# Fitting a minibinder to a Streptomyces EXPERA domain

A protein surface rich in leucine, valine and aromatic rings offers a binder plenty of nonpolar area but few directional cues. The chemical problem is to match its shape while accommodating the polar and charged groups among those side chains. Here the surface belongs to an EXPERA domain-containing protein from Streptomyces, and the binder has 64 residues. All structures and mutational effects come from computation, not experiment.

Target sequence: MPLLADSPPTPARRPAPASGDRMVLGFLAFSLTAALTLELYFVLHAQDLDERHDLFARGFQLYGRGDRTYAGQGDVYLPFALETINLCVVQVLNCALAHAVVRRRAWRHPLQLAIGSYLSGSVVLYFWHAHAAGYPDMPHHSVGGYVLFYVPNLPWLVGNLWMAAASFRALVRSVKEGETSR

Starting binder: GLTPEDLRVLSGAQFPEFIFAAQAYQGLRMGLRRDPDNPRLRRALERLAATPAGRVVERIVRAR

Backbone model:
Amino acid sequence: MPLLADSPPTPARRPAPASGDRMVLGFLAFSLTAALTLELYFVLHAQDLDERHDLFARGFQLYGRGDRTYAGQGDVYLPFALETINLCVVQVLNCALAHAVVRRRAWRHPLQLAIGSYLSGSVVLYFWHAHAAGYPDMPHHSVGGYVLFYVPNLPWLVGNLWMAAASFRALVRSVKEGETSR
Amino acid sequence: GLTPEDLRVLSGAQFPEFIFAAQAYQGLRMGLRRDPDNPRLRRALERLAATPAGRVVERIVRAR
């Protein structure tokens, strides 16, 4: 609008973060909190989780109606591997991404695409592996078992897929702009 | 219980080492669950438990 052009110039610093940036930072905070509480708890107690009685243990035991390995039963190696990677590698990358979002680093979108693709892909792999194997760790193949298996993973699937898609679009836009500048 | 050094690990700059030690310790214990007489895994677990961060993990894991 012409009237806005008559306003004093805004300092040539950083504009306010876009709503997408705040959503990414909020999702990273959610992911870090879940890692330092739920995922760390599982890493520390996976081998005796079925014998514990605290609130976290009861939550994992409830989830165990969809996947008993998250209740400490059966072969816990795949969930242990996924949770240790999420805790030890992914959270380091998430902290770097949060820094890149806040400081507007050029490498933000390549990193965000990588993290989002890995984590959404890992959820798809987890679902696909269980489906291909016939849900051997679901104690009862009931509606409740399937709901408990799939629904609690949806925040990670949806949030990371959204982050990956947003960065993919941003990177494509940047490539198109570079092509038109030649 | 936890010693003052253990609390420094959990509350200070060594917290990242605690996180990585938790993964390593439990991974070695899971390996020993499948192969209890493996001397490489036993030695690795012993070496890890001798570190400040590994000691904290061991105390937490073994506490009831």

The site is mostly helical. In the starting model, the binder's second helix runs along it, with Phe15, Ile19 and Phe20 against target Leu36, Leu40, Leu87 and Cys88, and later turns reaching target Phe80 and Tyr77. Near the binder's C terminus, Val61 meets target Leu44, and Arg64 forms salt bridges with target Asp48 and Glu51.

All mutations are in the binder. Each mutant is built on and compared with the parent sequence, meaning the best design so far.

## 1. p.Met30Phe and p.Arg34Ser

The predicted binding call for p.Met30Phe with p.Arg34Ser is a loss. In the parent's second helix, Met30 lies against target Gln47, Val76, Tyr77 and Phe80 and hydrogen-bonds to Tyr77 through its backbone, while Arg34 also rests on Tyr77. The mutant cannot be placed reliably. A rigid ring may fit less well than flexible methionine, and serine has little reach, but the two effects cannot be separated. The parent stays.

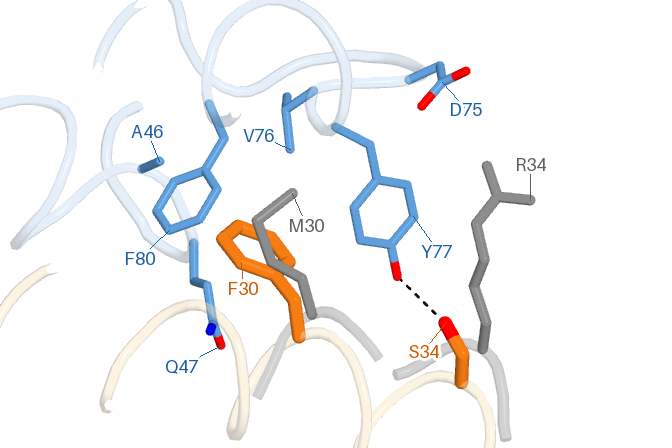
Mutations p.Met30Phe and p.Arg34Ser near target Gln47, Val76, Tyr77 and Phe80, with old side chains gray, new ones orange and target residues blue. Each close-up shows one of several predicted models, with close polar atoms joined by dashes; a bond that most other predictions lack is treated as absent in the text.

## 2. p.Gln26Arg and p.Arg33Ser

In this model, p.Gln26Arg with p.Arg33Ser appears to leave the binder far worse at binding the target. Gln26, midway along the second helix, hydrogen-bonds to the backbone of target Leu44 and packs against Leu44 and Phe80; Arg33 only grazes target Gln47. No dependable complex emerges, and the pair is dropped. Position 26 is the likelier culprit, since it places a charge among nonpolar groups, though neither mutation is isolated.

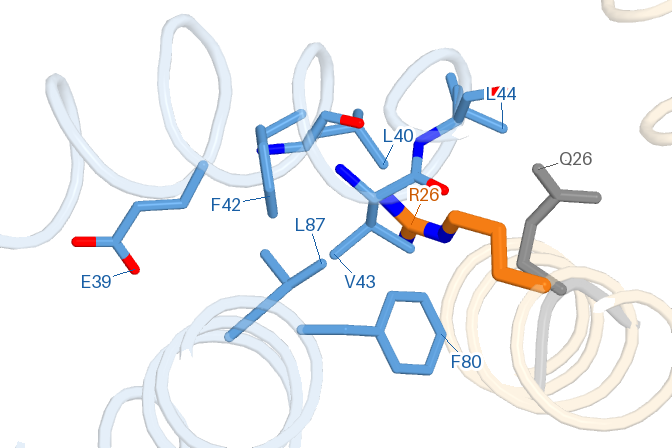
Mutation p.Gln26Arg, overlaid on the parent's pose, near target Val43, Leu44 and Phe80.

## 3. p.Gln23Asn and p.Ile60Tyr

On this prediction, p.Gln23Asn with p.Ile60Tyr would make binding much weaker. Gln23 rests on target Thr84 and Cys88, whereas Ile60, in the fourth helix, skims target Leu44 and His45. The mutant's position on the target is uncertain. Asparagine draws the polar amide closer to the backbone and tyrosine adds bulk, so either could disturb the fit. Neither is kept.

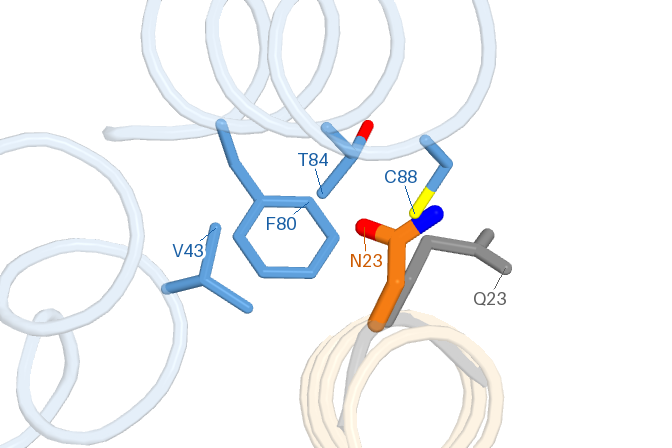
Mutation p.Gln23Asn, overlaid on the parent's pose, near target Val43, Phe80, Thr84 and Cys88.

## 4. p.Arg34Trp

For the binder carrying p.Arg34Trp, the predicted association is disfavored relative to the parent sequence. Arginine lies against target Tyr77, and with tryptophan no convincing arrangement is found. Although aromatic rings can stack, this result and the earlier serine mutant suggest that a long, flexible, positive side chain suits this tyrosine better. Arg34 remains.

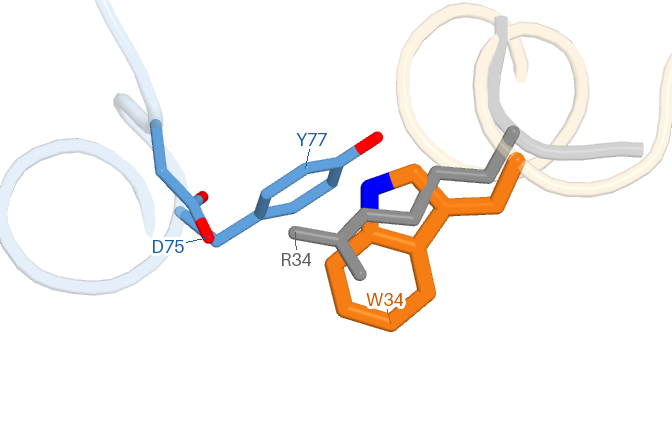
Mutation p.Arg34Trp, overlaid on the parent's pose, near target Asp75 and Tyr77.

## 5. p.Ala13Tyr

The computed binding call for p.Ala13Tyr is essentially no change. Position 13 lies in the loop before the second helix, and neither residue makes lasting contact with the target. The added ring apparently has nothing to pack against, and the parent is retained.

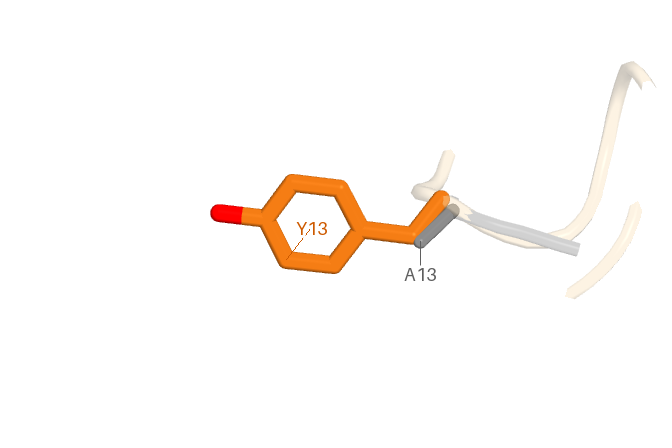
Mutation p.Ala13Tyr, with no target residue close enough to draw.

## 6. p.Gly27Ser

In this model, p.Gly27Ser appears to leave the binder better at binding the target. Serine, like glycine, only brushes target Phe80. The visible change is next door: binder Gln26 trades packing on target Leu44 for packing on Val43 and adds a hydrogen bond to the Val43 backbone. Replacing flexible glycine may steady the helix and adjust how it sits. This mutant becomes the parent sequence.

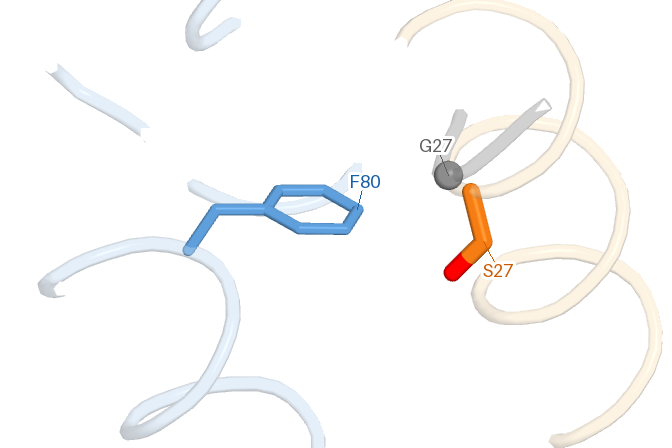
Mutation p.Gly27Ser beside target Phe80.

## 7. p.Gln26Glu

On this prediction, p.Gln26Glu would make binding far weaker. Gln26 now hydrogen-bonds to the backbones of target Val43 and Leu44 and packs on Val43 and Phe80. The glutamate mutant has no trustworthy binding geometry.

Glutamate has nearly the same shape, but its carboxylate cannot donate hydrogen bonds and is costly to remove from water. Together with the arginine mutant, this suggests a need for a neutral amide. Gln26 stays.

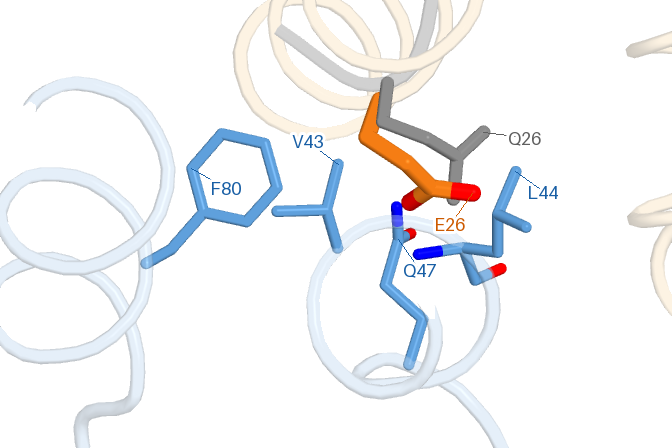
Mutation p.Gln26Glu, overlaid on the parent's pose, near target Val43, Leu44, Gln47 and Phe80.

## 8. p.Ile19Gly

With p.Ile19Gly, the modelled association is strongly disfavored relative to the parent sequence. Ile19, early in the second helix, bridges target Leu36, Leu40 and Leu87. Without its side chain, the model finds no settled placement. Glycine probably empties this hydrophobic cluster and may loosen the helix too. It is discarded.

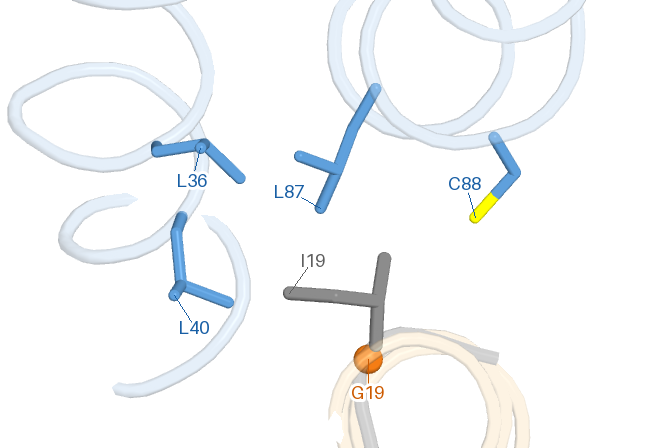
Mutation p.Ile19Gly, overlaid on the parent's pose, near target Leu36, Leu40, Leu87 and Cys88.

## 9. p.Ile60Val

The predicted binding call for p.Ile60Val is little or no change. Valine packs on target Leu44, which isoleucine only skims, and the backbone of binder Ala63 gains a hydrogen bond to target Arg52. Meanwhile, binder Gln26 stops packing on target Val43. These shifts may offset one another, and the parent keeps Ile60.

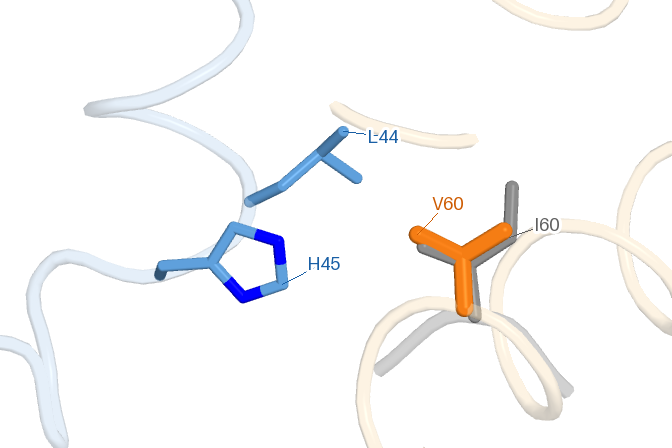
Mutation p.Ile60Val beside target Leu44 and His45.

## 10. p.Phe18Tyr and p.Ile19Val

In this model, p.Phe18Tyr with p.Ile19Val appears to bind the target much less well. Phe18 lightly touches target Leu40, while Ile19 fills the leucine cluster. The mutant cannot be positioned with confidence. Valine may underfill that space, consistent with the glycine result, but tyrosine also brings a hydroxyl toward a greasy surface. Either could be responsible, and both are dropped.

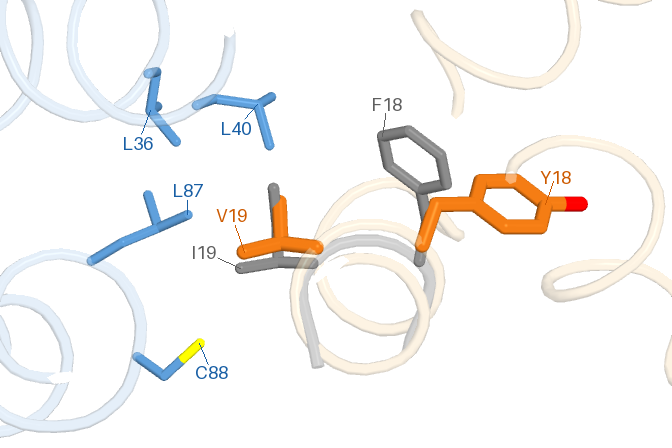
Mutations p.Phe18Tyr and p.Ile19Val near target Leu36, Leu40, Leu87 and Cys88.

## 11. p.Leu48Val

On this prediction, p.Leu48Val would make binding stronger. Binder position 48 sits in the third helix and has no persistent target contact before or after mutation. The contacts do not explain the gain, although altered packing within the binder is possible. Val48 joins Ser27 in the parent sequence.

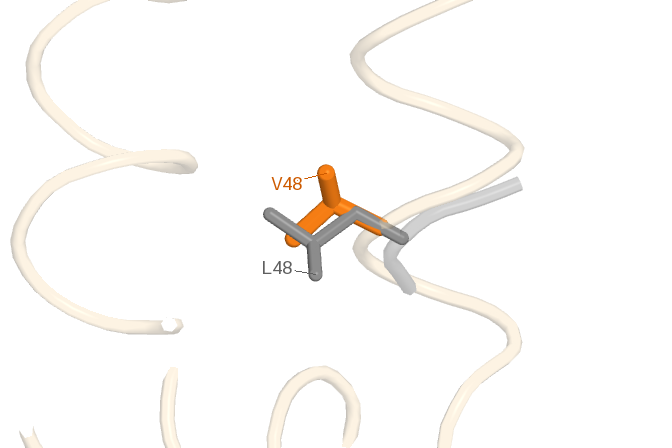
Mutation p.Leu48Val, with no target residue near enough to show.

## 12. p.Gln23Pro and p.Arg33Lys

For the binder carrying p.Gln23Pro and p.Arg33Lys, the computed association is favored over the parent sequence. Pro23 keeps glutamine's contacts with target Thr84 and Cys88 and adds Val43. Lys33, like arginine, just grazes target Gln47. Binder Ala22 now packs on target Leu44 and Ser27 on Phe80, while Gln26 lets go of target Val43 and Met30 of Val76.

Proline usually disrupts helices, but here its compact ring, or a small bend, may let the helix settle against the target. That reading is tentative because lysine arrives with it. Both mutations are carried forward.

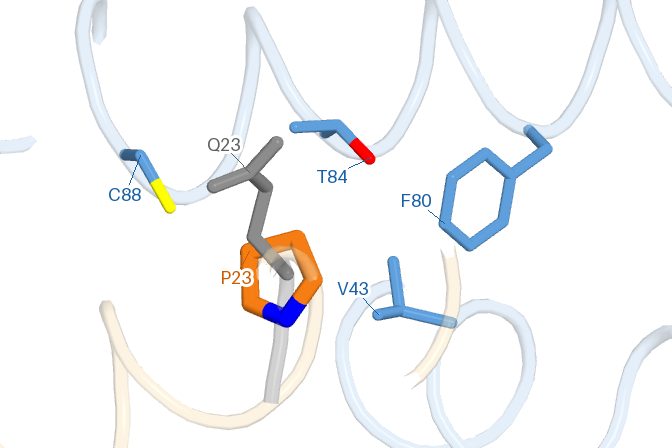
Mutation p.Gln23Pro among target Val43, Phe80, Thr84 and Cys88.

## 13. p.Met30Val

The predicted binding call for p.Met30Val is a large loss. Methionine spans target Gln47, Tyr77 and Phe80, but valine reaches only Tyr77. Binder Ser27 also loses its packing on Phe80, and Arg34 loses a hydrogen bond it makes to Tyr77 in the current parent. Since the phenylalanine-containing mutant also fares poorly, length and flexibility seem to matter beyond hydrophobicity alone. Met30 stays.

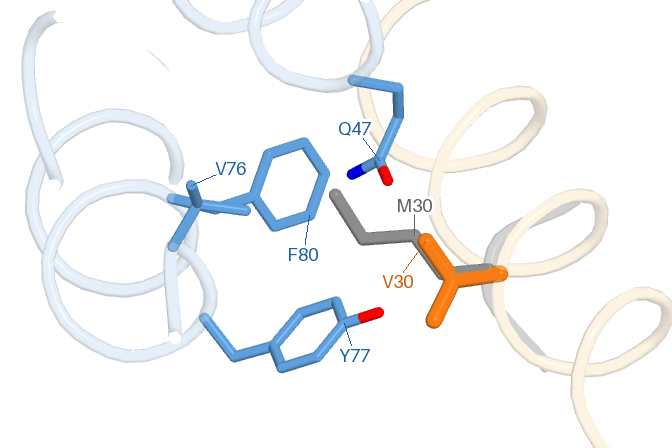
Mutation p.Met30Val near target Gln47, Val76, Tyr77 and Phe80.

## 14. p.Gly31Ala

In this model, p.Gly31Ala appears to leave the binder about as good at binding the target. Position 31 is in the second helix, but neither residue engages the target consistently. Alanine's greater helix propensity brings no evident benefit, so replacing a helical glycine is no guarantee of improvement. The parent is unchanged.

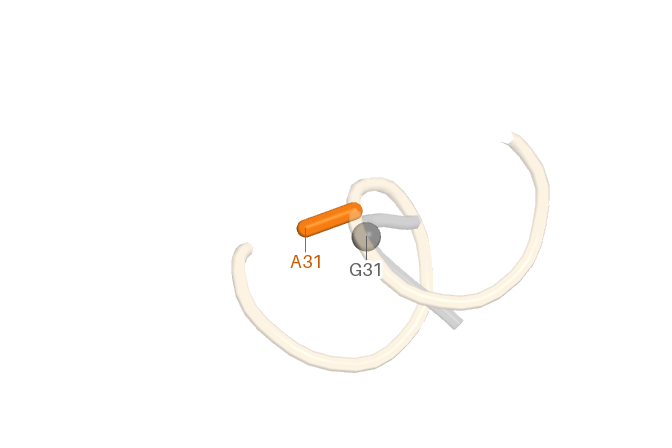
Mutation p.Gly31Ala, with no target residue within drawing range.

## 15. p.Pro23Ile

On this prediction, p.Pro23Ile would make binding much weaker. Isoleucine retains target Thr84 and Cys88 but loses Val43. Although binder Gln26 regains its hydrogen bond to the Val43 backbone, Ala22 comes away from target Leu44, Ser27 from Phe80, and Arg34 loses its hydrogen bond to Tyr77. These scattered changes suggest that proline's particular shape seats the helix in a way a larger nonpolar residue cannot. Pro23 is kept.

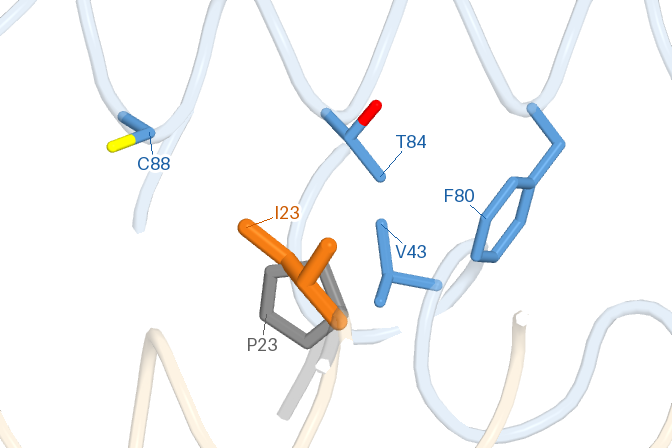
Mutation p.Pro23Ile near target Val43, Phe80, Thr84 and Cys88.

## 16. p.Ala22Phe and p.Arg64His

With p.Ala22Phe and p.Arg64His, the predicted association is heavily disfavored relative to the parent sequence. Ala22 fits against target Leu44, and the terminal Arg64 pairs with target Glu51. No reliable complex is obtained for the mutant. Phenylalanine may crowd the interface, while shorter, mostly neutral histidine is a poor salt-bridge partner. Their shares of the loss are unknown, and neither is retained.

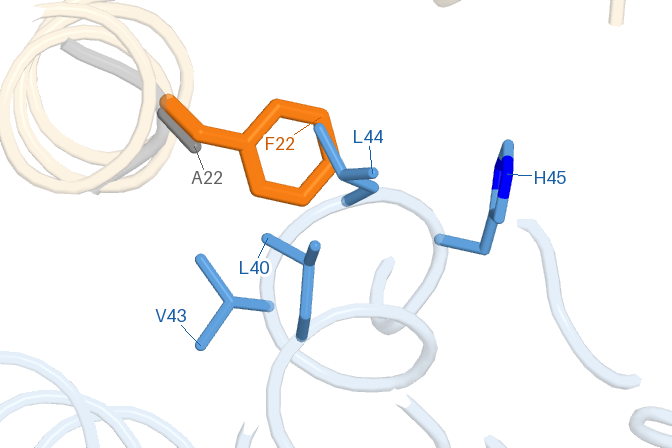
Mutation p.Ala22Phe, overlaid on the parent's pose, near target Leu40, Val43, Leu44 and His45.

## 17. p.Ala13Pro and p.Arg29Glu

The computed binding call for p.Ala13Pro with p.Arg29Glu is a gain. Loop position 13 still makes no sustained target contact, and Glu29 in the second helix only brushes target Gln47, as arginine does. Elsewhere, binder Val61 regains packing on target Leu44. Proline might stiffen the loop, or glutamate might pair with nearby positive binder residues, but the contacts establish neither explanation. Both mutations are kept.

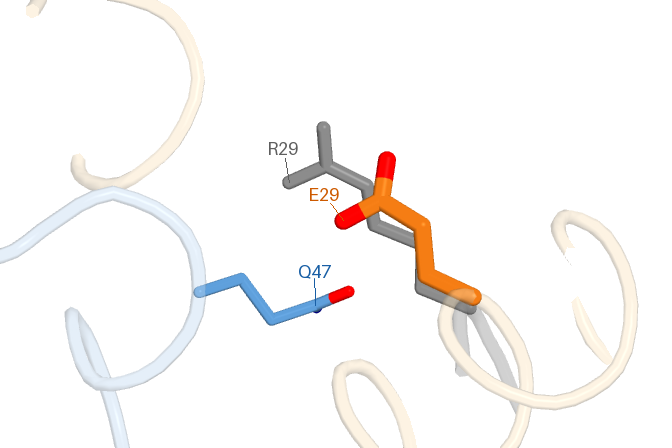
Mutation p.Arg29Glu beside target Gln47.

## What this target wants from a binder

The best design overall carries p.Ala13Pro, p.Gln23Pro, p.Gly27Ser, p.Arg29Glu, p.Arg33Lys and p.Leu48Val. It is predicted to bind far better than the starting design, with a confidently modelled interface.

Final binder: GLTPEDLRVLSGPQFPEFIFAAPAYQSLEMGLKRDPDNPRLRRALERVAATPAGRVVERIVRAR

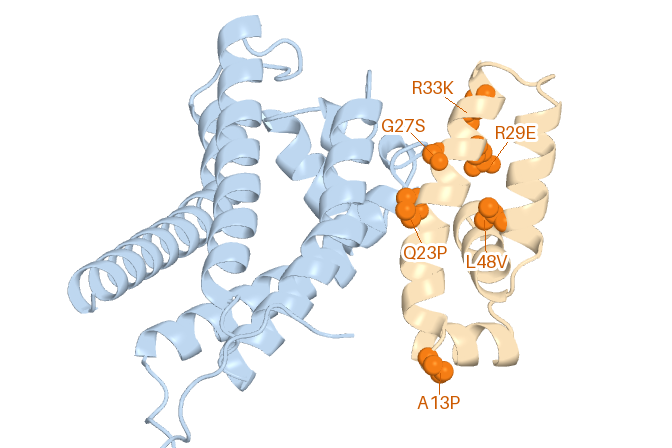
The final complex, with the target pale blue, the binder pale orange and side chains that differ from the start shown as orange spheres.

The predictions favor a closely fitted second helix. At its beginning, binder Phe15, Phe18, Ile19 and Phe20 cover target Leu36, Leu40, Leu87 and Cys88, and position 19 appears to need isoleucine's nonpolar bulk. In the middle they favor compact residues: Ala22 against target Leu44, Pro23 against Val43, Thr84 and Cys88, and Ser27 against Phe80. Among these, Gln26 supplies a neutral amide to the target's Leu44 backbone.

Farther along, the predictions favor flexible reach, with Met30 spanning target Gln47, Tyr77 and Phe80, and Arg34 lying against Tyr77. Binder Lys33 hydrogen-bonds to target Gln47, Val61 covers Leu44, and Arg64 pairs with Asp48 and Glu51, though none of these is tested alone.

The clearest changes to avoid, on these predictions, are a negative charge at binder position 26, loss of the side chain at 19, a short branched residue at 30, isoleucine at 23 and tryptophan at 34. Paired mutants add less certain warnings against arginine at 26, aromatic bulk at 22, 30 or 60, and loss of the positive charge at 64.